The starting design is a 94-residue minibinder that rests its second and third helices against ribosomal protein bL9 of Thermodesulfovibrio yellowstonii.

Target sequence: MKVILKEDVHGLGRAGQTINVKDGYARNYLLPRGLALIADEKNLKVLEYQKKKFEEQAKKKRQDAESIAERLSALELTIKAKAGEDQKLFGSITAKDIAELLQKEGFLVDKKQINISEPIKRVGEHEVEVKLLSNLSAKLKINVVAE

Starting binder: SFFENFNFEFEIEVSEEDKRKFRRLFRRAGRELRRKLRRAKRKGASLEELNKIFDKAFEKSQKEIYENMDLPPDVYEEIMFKFLILLLLFVLQQ

Structure prediction before any mutation:
Amino acid sequence: MKVILKEDVHGLGRAGQTINVKDGYARNYLLPRGLALIADEKNLKVLEYQKKKFEEQAKKKRQDAESIAERLSALELTIKAKAGEDQKLFGSITAKDIAELLQKEGFLVDKKQINISEPIKRVGEHEVEVKLLSNLSAKLKINVVAE
Amino acid sequence: SFFENFNFEFEIEVSEEDKRKFRRLFRRAGRELRRKLRRAKRKGASLEELNKIFDKAFEKSQKEIYENMDLPPDVYEEIMFKFLILLLLFVLQQ
């Protein structure tokens, strides 16, 4: 009998894992105690496909995080913006602006990952932080030039 | 009901506000997805068609959680894996 564990069961597996067990074990122990669910074959294939897909995507993202951090740290983005005589920008450079430029450079970075500690309101060199993991960030160099 | 008895702890510290948002989004997504999957199965949907329905529902939920919770990327990833597992358990329960 194929069952899906509802919680971690020592010596058997983790919550959400599909296992094959003897019918008596499922009917007399796992199911009555609410430790597992019976699953049909079609639904089990859906479950395993979705789990594998998610796990592969997550593994790739984690494996790539250090490489991405190194590439971002070596990158310098140049942003052209209108400025006055005092080299002050008419507006400011936003996290959205930076994310769009990074996406053009081939980085899958969302604006939520970009931390701008001091508003970018002047021509010149600036630095922003790109969050990749809880304890991994990259420093990204921004060079704002007039026009 | 499944939603009322579906108590589950995050291994990562999550605020009570975010836990409440998670439960609300999960209840809505789970009920809608189960209805869609049951309807598709009655119409003889293939495994591929069922997977597409699940993918759409999960993608919608990923976007909603991302937009409604301010989480670091790896915490978000953990939250979404738990959401995936819970959603699968819900739609497979009979």
């Amino acid at each position: 009998m194929k069952v899906i564990l509802k919680e971690d069961v020592h010596g058997l597996g983790r919550a959400g894992q599909t296992i094959n067990v003897k019918d008596g074990y499922a009917r007399n122990y796992l199911l009555p105690r609410g430790l597992a669910l019976i699953a049909d074959e079609k639904n089990l294939k859906v479950l395993e496909y979705q789990k594998k897909k998610f796990e592969e995507q997550a593994k790739k993202k984690r494996q790539d995080a250090e490489s991405i951090a190194e590439r971002l740290s070596a990158l310098e983005l140049t942003i052209k913006a209108k400025a006055g005589e005092d080299q002050k920008l008419f507006g400011s450079i936003t996290a959205k602006d930076i994310a769009e430029l990074l996406q053009k450079e081939g980085f899958l970075v969302d604006k939520k990952q970009i931390n701008i500690s001091e508003p970018i309101k002047r021509v010149g060199e600036h630095e922003v932080e790109v969050k990749l993991l809880s304890n991994l960030s990259a420093k990204l160099k921004i060079n704002v030039v007039a026009e | 009901s499944f939603f009322e008895n579906f108590n589950f702890e995050f291994e990562i510290e999550v605020s009570e506000e975010d836990k409440r948002k998670f439960r609300r989004l999960f209840r809505r997504a789970g009920r809608e997805l189960r209805r869609k999957l049951r309807r598709a199965k009655r119409k003889g949907a293939s495994l591929e068609e069922l997977n597409k329905i699940f993918d759409k529902a999960f993608e919608k939920s990923q976007k909603e959680i991302y937009e409604n919770m301010d989480l670091p990327p790896d915490v978000y990833e953990e939250i979404m894996f738990k959401f995936l597992i819970l959603l699968l358990l819900f739609v497979l329960q009979q």

Binder F58, M80, F81 and L84 gather around target F54, while binder D55 hydrogen-bonds to target Q50 and pairs with K53 on the same target helix. Farther along, binder D74 hydrogen-bonds to target S134. All structures and binding outcomes here are computed predictions, not measurements.

The first variant, Y66R, is predicted to bind about as well as the start. Arginine gives up the tyrosine's contacts with target D110 and K112, but the binder shifts and its D70 forms a salt bridge with K112, which may compensate. The start remains the parent sequence, the best design so far, on which each new variant is built.

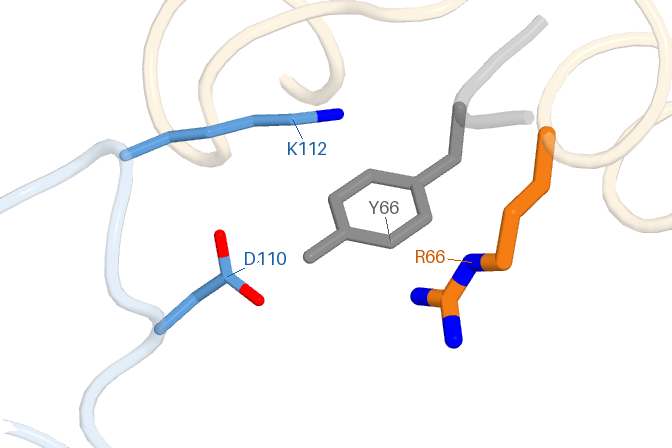
Y66R beside target D110 and K112, with the old side chain in gray, the new in orange and target residues in blue. The close-ups each come from a single predicted structure, whose polar contacts are dashed; the text counts only contacts that most of the models share.

F81W comes out ahead in the prediction. Where phenylalanine touches only target F54, tryptophan spans target K51, F54 and E55, and binder N51 gains a hydrogen bond to target Q50. The larger ring probably helps by covering more of the helix surface. W81 joins the parent sequence.

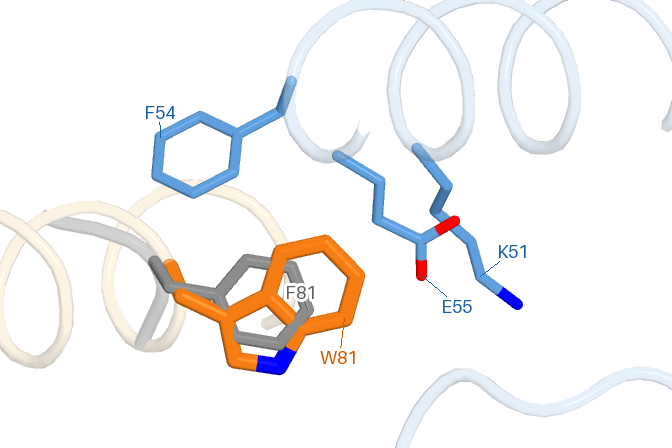
F81W with target K51, F54 and E55.

E77K is predicted to bind more weakly. Lysine still touches target A58 but loses the glutamate's contact with target F54 and its salt bridge to R62. Binder D74 also loses its hydrogen bonds to target S134. A positive charge seems poorly suited to this basic stretch of the target.

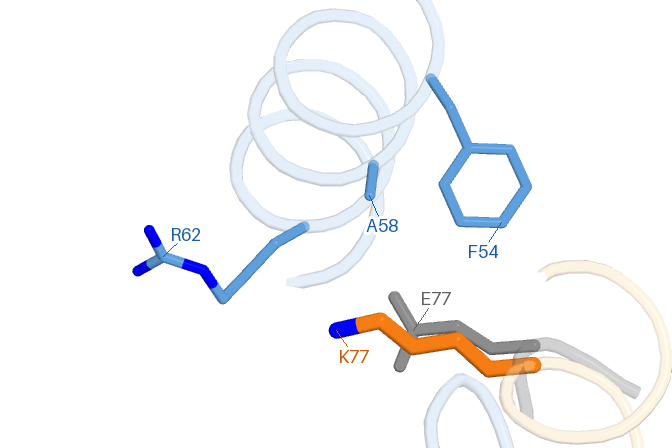
E77K with target F54, A58 and R62.

With F6Y, predicted binding is essentially unchanged. This binder loop position, previously without a lasting contact, now hydrogen-bonds to the backbone of target K6. Such a bond may do little more than replace one to water, and the substitution is not kept.

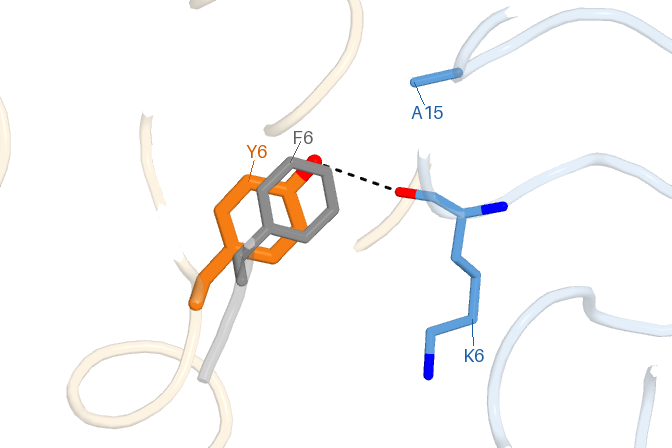
F6Y near target K6 and A15.

N51I/F54Q/Y66R falls far behind in the prediction. Isoleucine touches target V46 in place of Y49 and cannot make the asparagine's hydrogen bond to target Q50. Binder position 54 also lets go of Q50, and R66 finds no stable partner. Since Y66R alone was tolerated earlier, the losses around Q50 are the likelier cause.

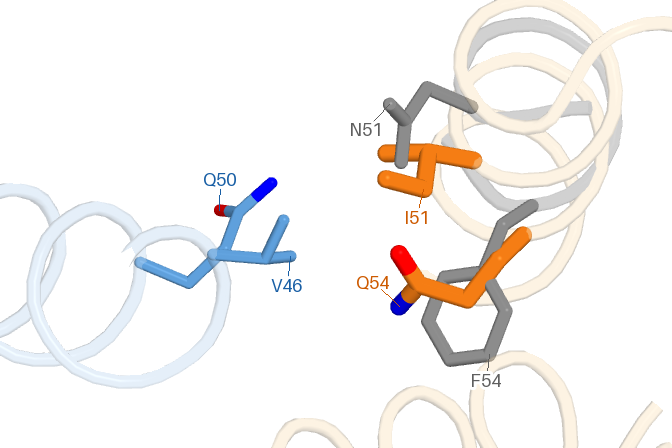
N51I and F54Q near target V46 and Q50, with the old binder superposed on the new pose.

F6Y/P72L/F90Q is predicted to bind much more tightly. None of the replaced residues holds a lasting contact. In the shifted pose, L72 lies against target K131 and L133, Q90 meets target L37, and Y6 only grazes target K6. Binder E77 also pairs with target K61. Leucine plausibly supplies a nonpolar partner for that strand, though the credit cannot be divided. All three substitutions enter the parent sequence.

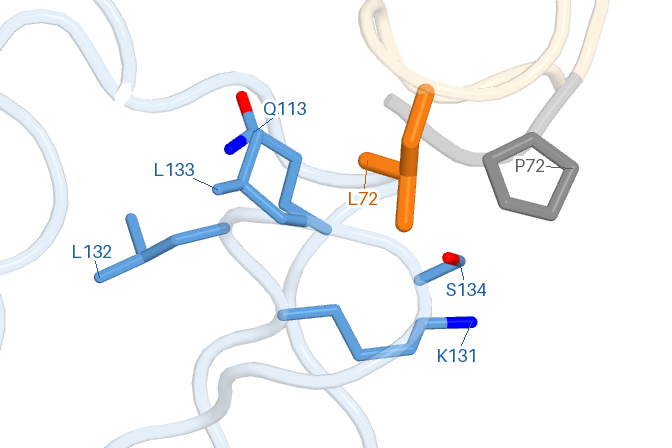
P72L with target Q113 and K131 through S134.

V75D leaves the prediction about level and is not retained. Valine only brushes target S134, and aspartate makes no persistent contact, so the position appears peripheral. Binder E77 and K82 lose some packing without evident cost.

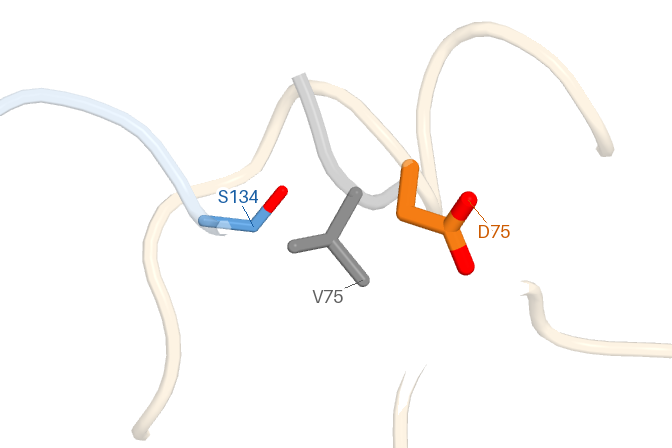
V75D beside target S134.

Q62E/N68G/D74P is predicted to destabilize the complex severely. Proline stays against target L133 and S134 but lacks the aspartate's hydrogen bonds, and the binder moves, taking L72 off target K131 and L133. Binder positions 62 and 68 have only glancing contacts to begin with. The lost bonds may explain the result, although glycine and proline could also disturb their helices.

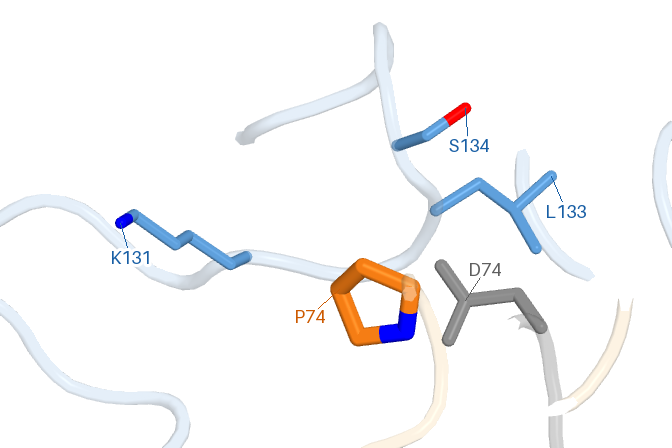
D74P near target K131, L133 and S134, with the old binder superposed on the new pose.

M69E/D70W/L89F comes out behind in the prediction. Binder positions 69 and 70 lose their faint contact with target K112, and E69 sits near the like charge of target D110. F89 keeps the leucine's partners, target N43, V46 and L47, and adds I4. Repulsion may outweigh the added packing, but the effects are not separated.

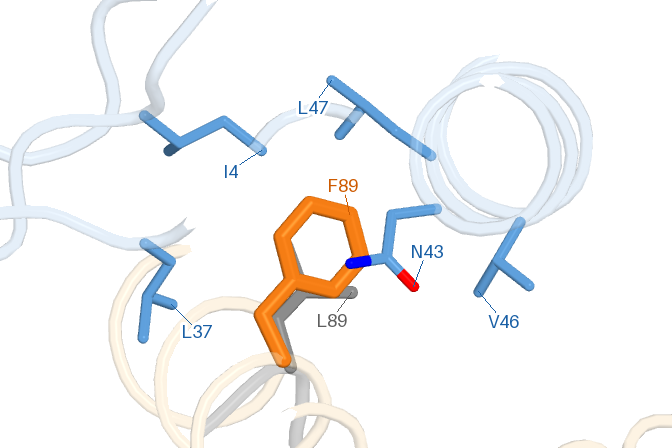
L89F among target I4, L37, N43, V46 and L47.

For N51P, the prediction is much weaker binding. The contact with target Y49 and the hydrogen bond to Q50 vanish, and as the binder repositions, its D55 also loses the bond to Q50. Proline probably does double harm, removing a polar amide and distorting the second helix.

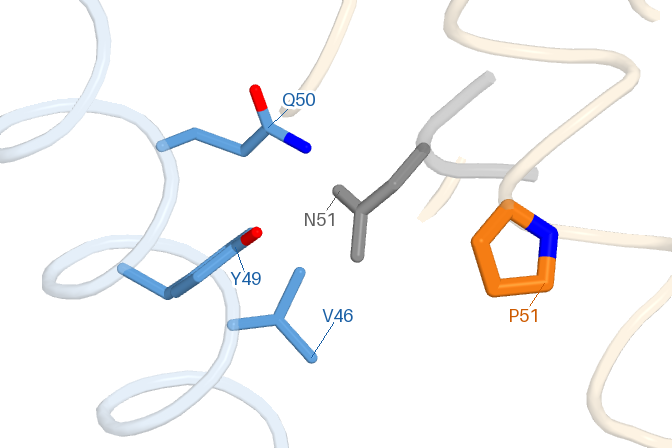
N51P with target V46, Y49 and Q50.

L72E/W81F/Q90E ends up far behind the parent sequence in the prediction. E72 trades packing against target K131 and L133 for a salt bridge to K131. F81 keeps target F54 but no longer reaches Q50 or K51, and E90 leaves target L37. The pose changes, and the new ion pair apparently cannot replace the lost packing.

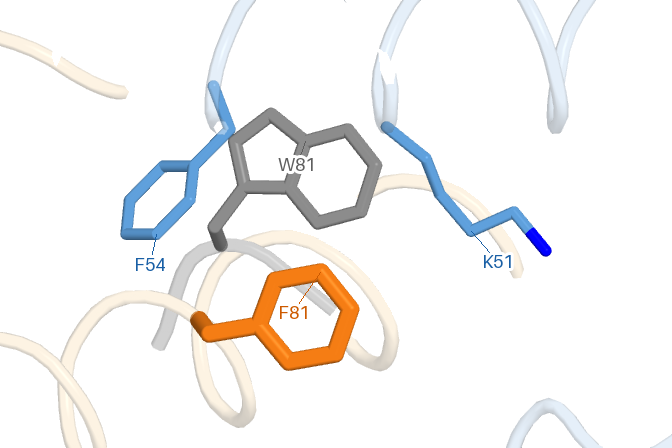
W81F near target K51 and F54, with the old binder superposed on the new pose.

N51I/W81F/Q90F is predicted to destabilize the complex. Isoleucine again exchanges target Y49 and Q50 for V46, the smaller ring at binder position 81 loses Q50, and F90 fails to hold target L37. The binder also settles differently. A looser grip around Q50 is a plausible contributor.

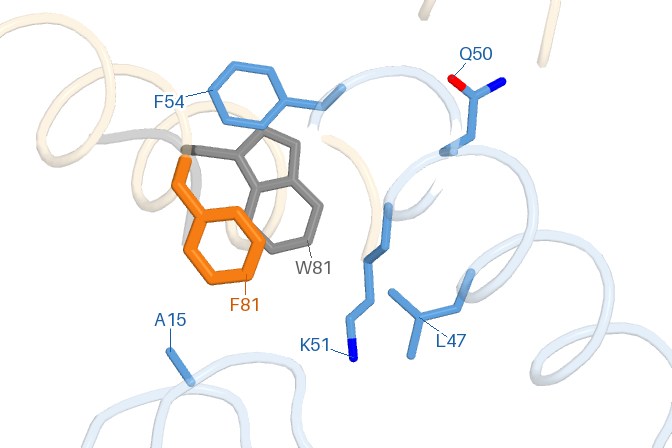
W81F with target A15, L47, Q50, K51 and F54.

F58Y/L86F/L88I makes no appreciable difference to predicted binding. Y58 still meets target F54, and I88 still meets target V46. F86 extends from target K6 to L5, A15 and G16, yet the wider contact brings no net gain in this combination. The parent sequence stands.

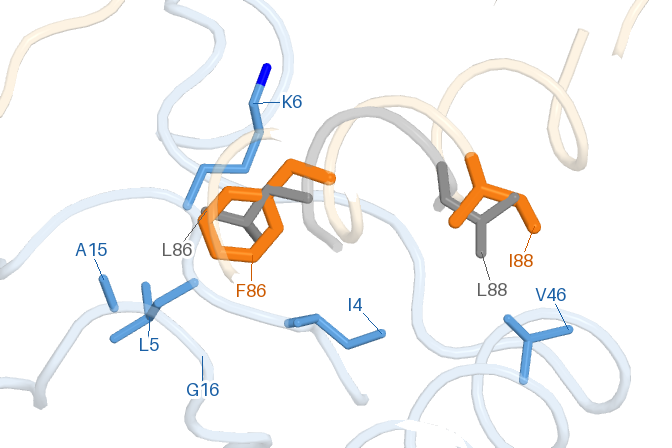
L86F and L88I with target I4, L5, K6, A15, G16 and V46.

Y6F/L88I/L92I is predicted to bind far more weakly. Both leucines rest on target V46 in the parent sequence, whereas I88 moves to target L47 and Q50 and I92 to target N43. F6 loses a marginal contact with target K6. The displaced binder also loses its N51 hydrogen bond to target Q50. Because L88I was tolerated in other company, the cause may be another substitution or the pairing of two β-branched residues in one helix.

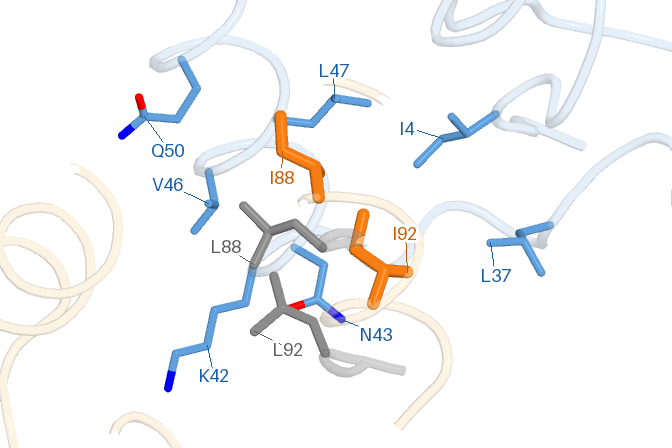
L92I and L88I with target residues including N43, V46, L47 and Q50.

Y66N/E77Y/L86Q trails the parent sequence in the prediction. Y77 still touches target K61 but cannot form the salt bridge. N66 gives up only faint contacts, and Q86 stays on target K6. Loss of the negative charge is a reasonable explanation, consistent with E77K.

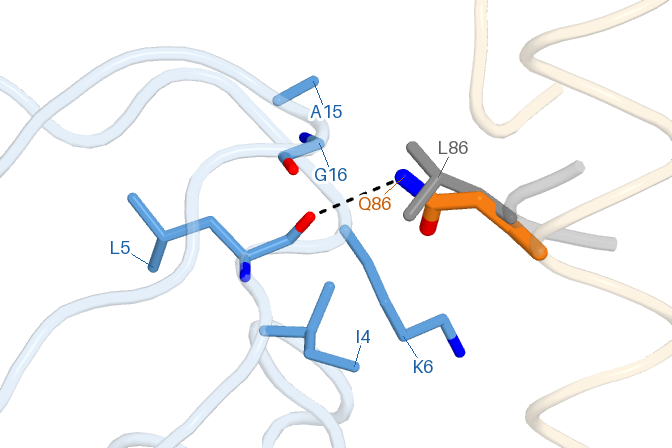
L86Q with target I4, L5, K6, A15 and G16.

F2S/E77K/L92E is predicted to destabilize the complex greatly. In the parent sequence, binder F2 touches target K6, binder E77 pairs with target K61, and binder L92 covers target V46. The variant cannot be placed reliably on the target, so its contacts offer no explanation, though E77K was already unfavorable alone.

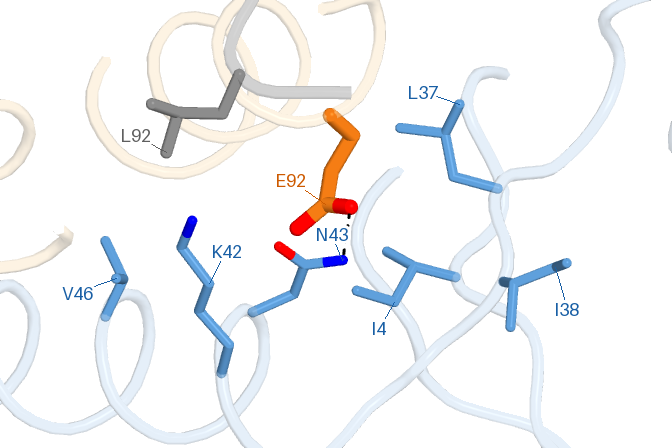
L92E with target I4, L37, I38, K42, N43 and V46.

K82I/L88I/Q90F comes out behind by a wide margin in the prediction. I82 loses the lysine's hydrogen bond to the backbone of target A15, I88 slides from target V46 to L47 and Q50, and F90 leaves target L37. The binder shifts and its N51 no longer bonds to target Q50, suggesting damage spread across the interface.

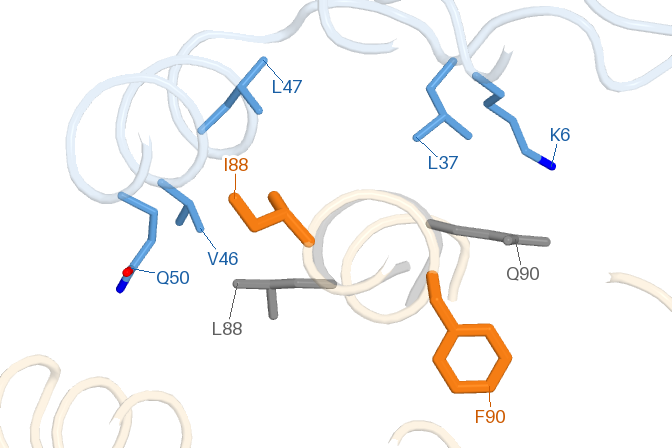
L88I and Q90F with target K6, L37, V46, L47 and Q50.

Y66L is predicted to bind on a par with the parent sequence and is not adopted. Tyrosine here only skims target D110 and Q113, and leucine has no lasting partner. As with Y66R, the position seems to contribute little.

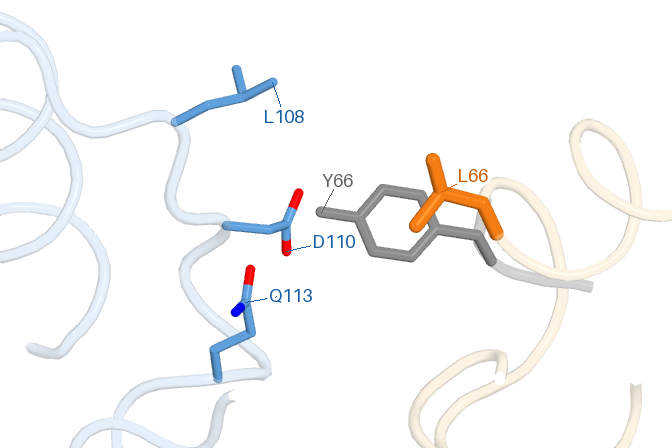
Y66L near target L108, D110 and Q113.

The best design overall carries F6Y/P72L/F81W/F90Q. It is predicted to bind far more tightly than the start, with a confidently modelled interface.

Final binder: SFFENYNFEFEIEVSEEDKRKFRRLFRRAGRELRRKLRRAKRKGASLEELNKIFDKAFEKSQKEIYENMDLLPDVYEEIMWKFLILLLLQVLQQ

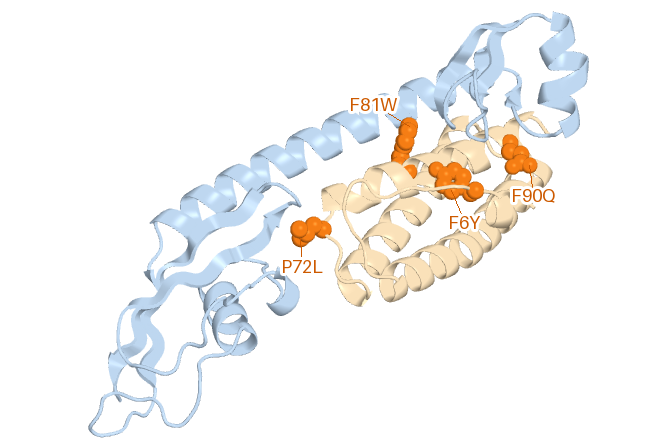
The whole final complex, with the target in pale blue, the binder in pale orange and side chains that differ from the start as orange spheres.

The predictions favor a binder that covers the target helix from K42 to K61 and holds the neighboring patches as well. At the center, they favor tryptophan at binder position 81, over target Q50, K51 and F54, and hydrogen-bonding side chains at binder positions 51 and 55 for target Q50. Binder position 77 is best acidic, facing target K61 and R62. On evidence from combined substitutions, they also favor binder L72 and D74 against target K131 to S134, binder K82 at the backbone of target A15, binder Q90 on target L37, and leucines at binder positions 88 and 92 over target V46.

Binder positions 66 and 75 appear tolerant. The changes to avoid, by these predictions, are proline at binder position 51 and lysine at 77, along with combinations that strip hydrogen bonds from target Q50 or S134 or put charges in place of the binder's nonpolar contacts at 72 and 92.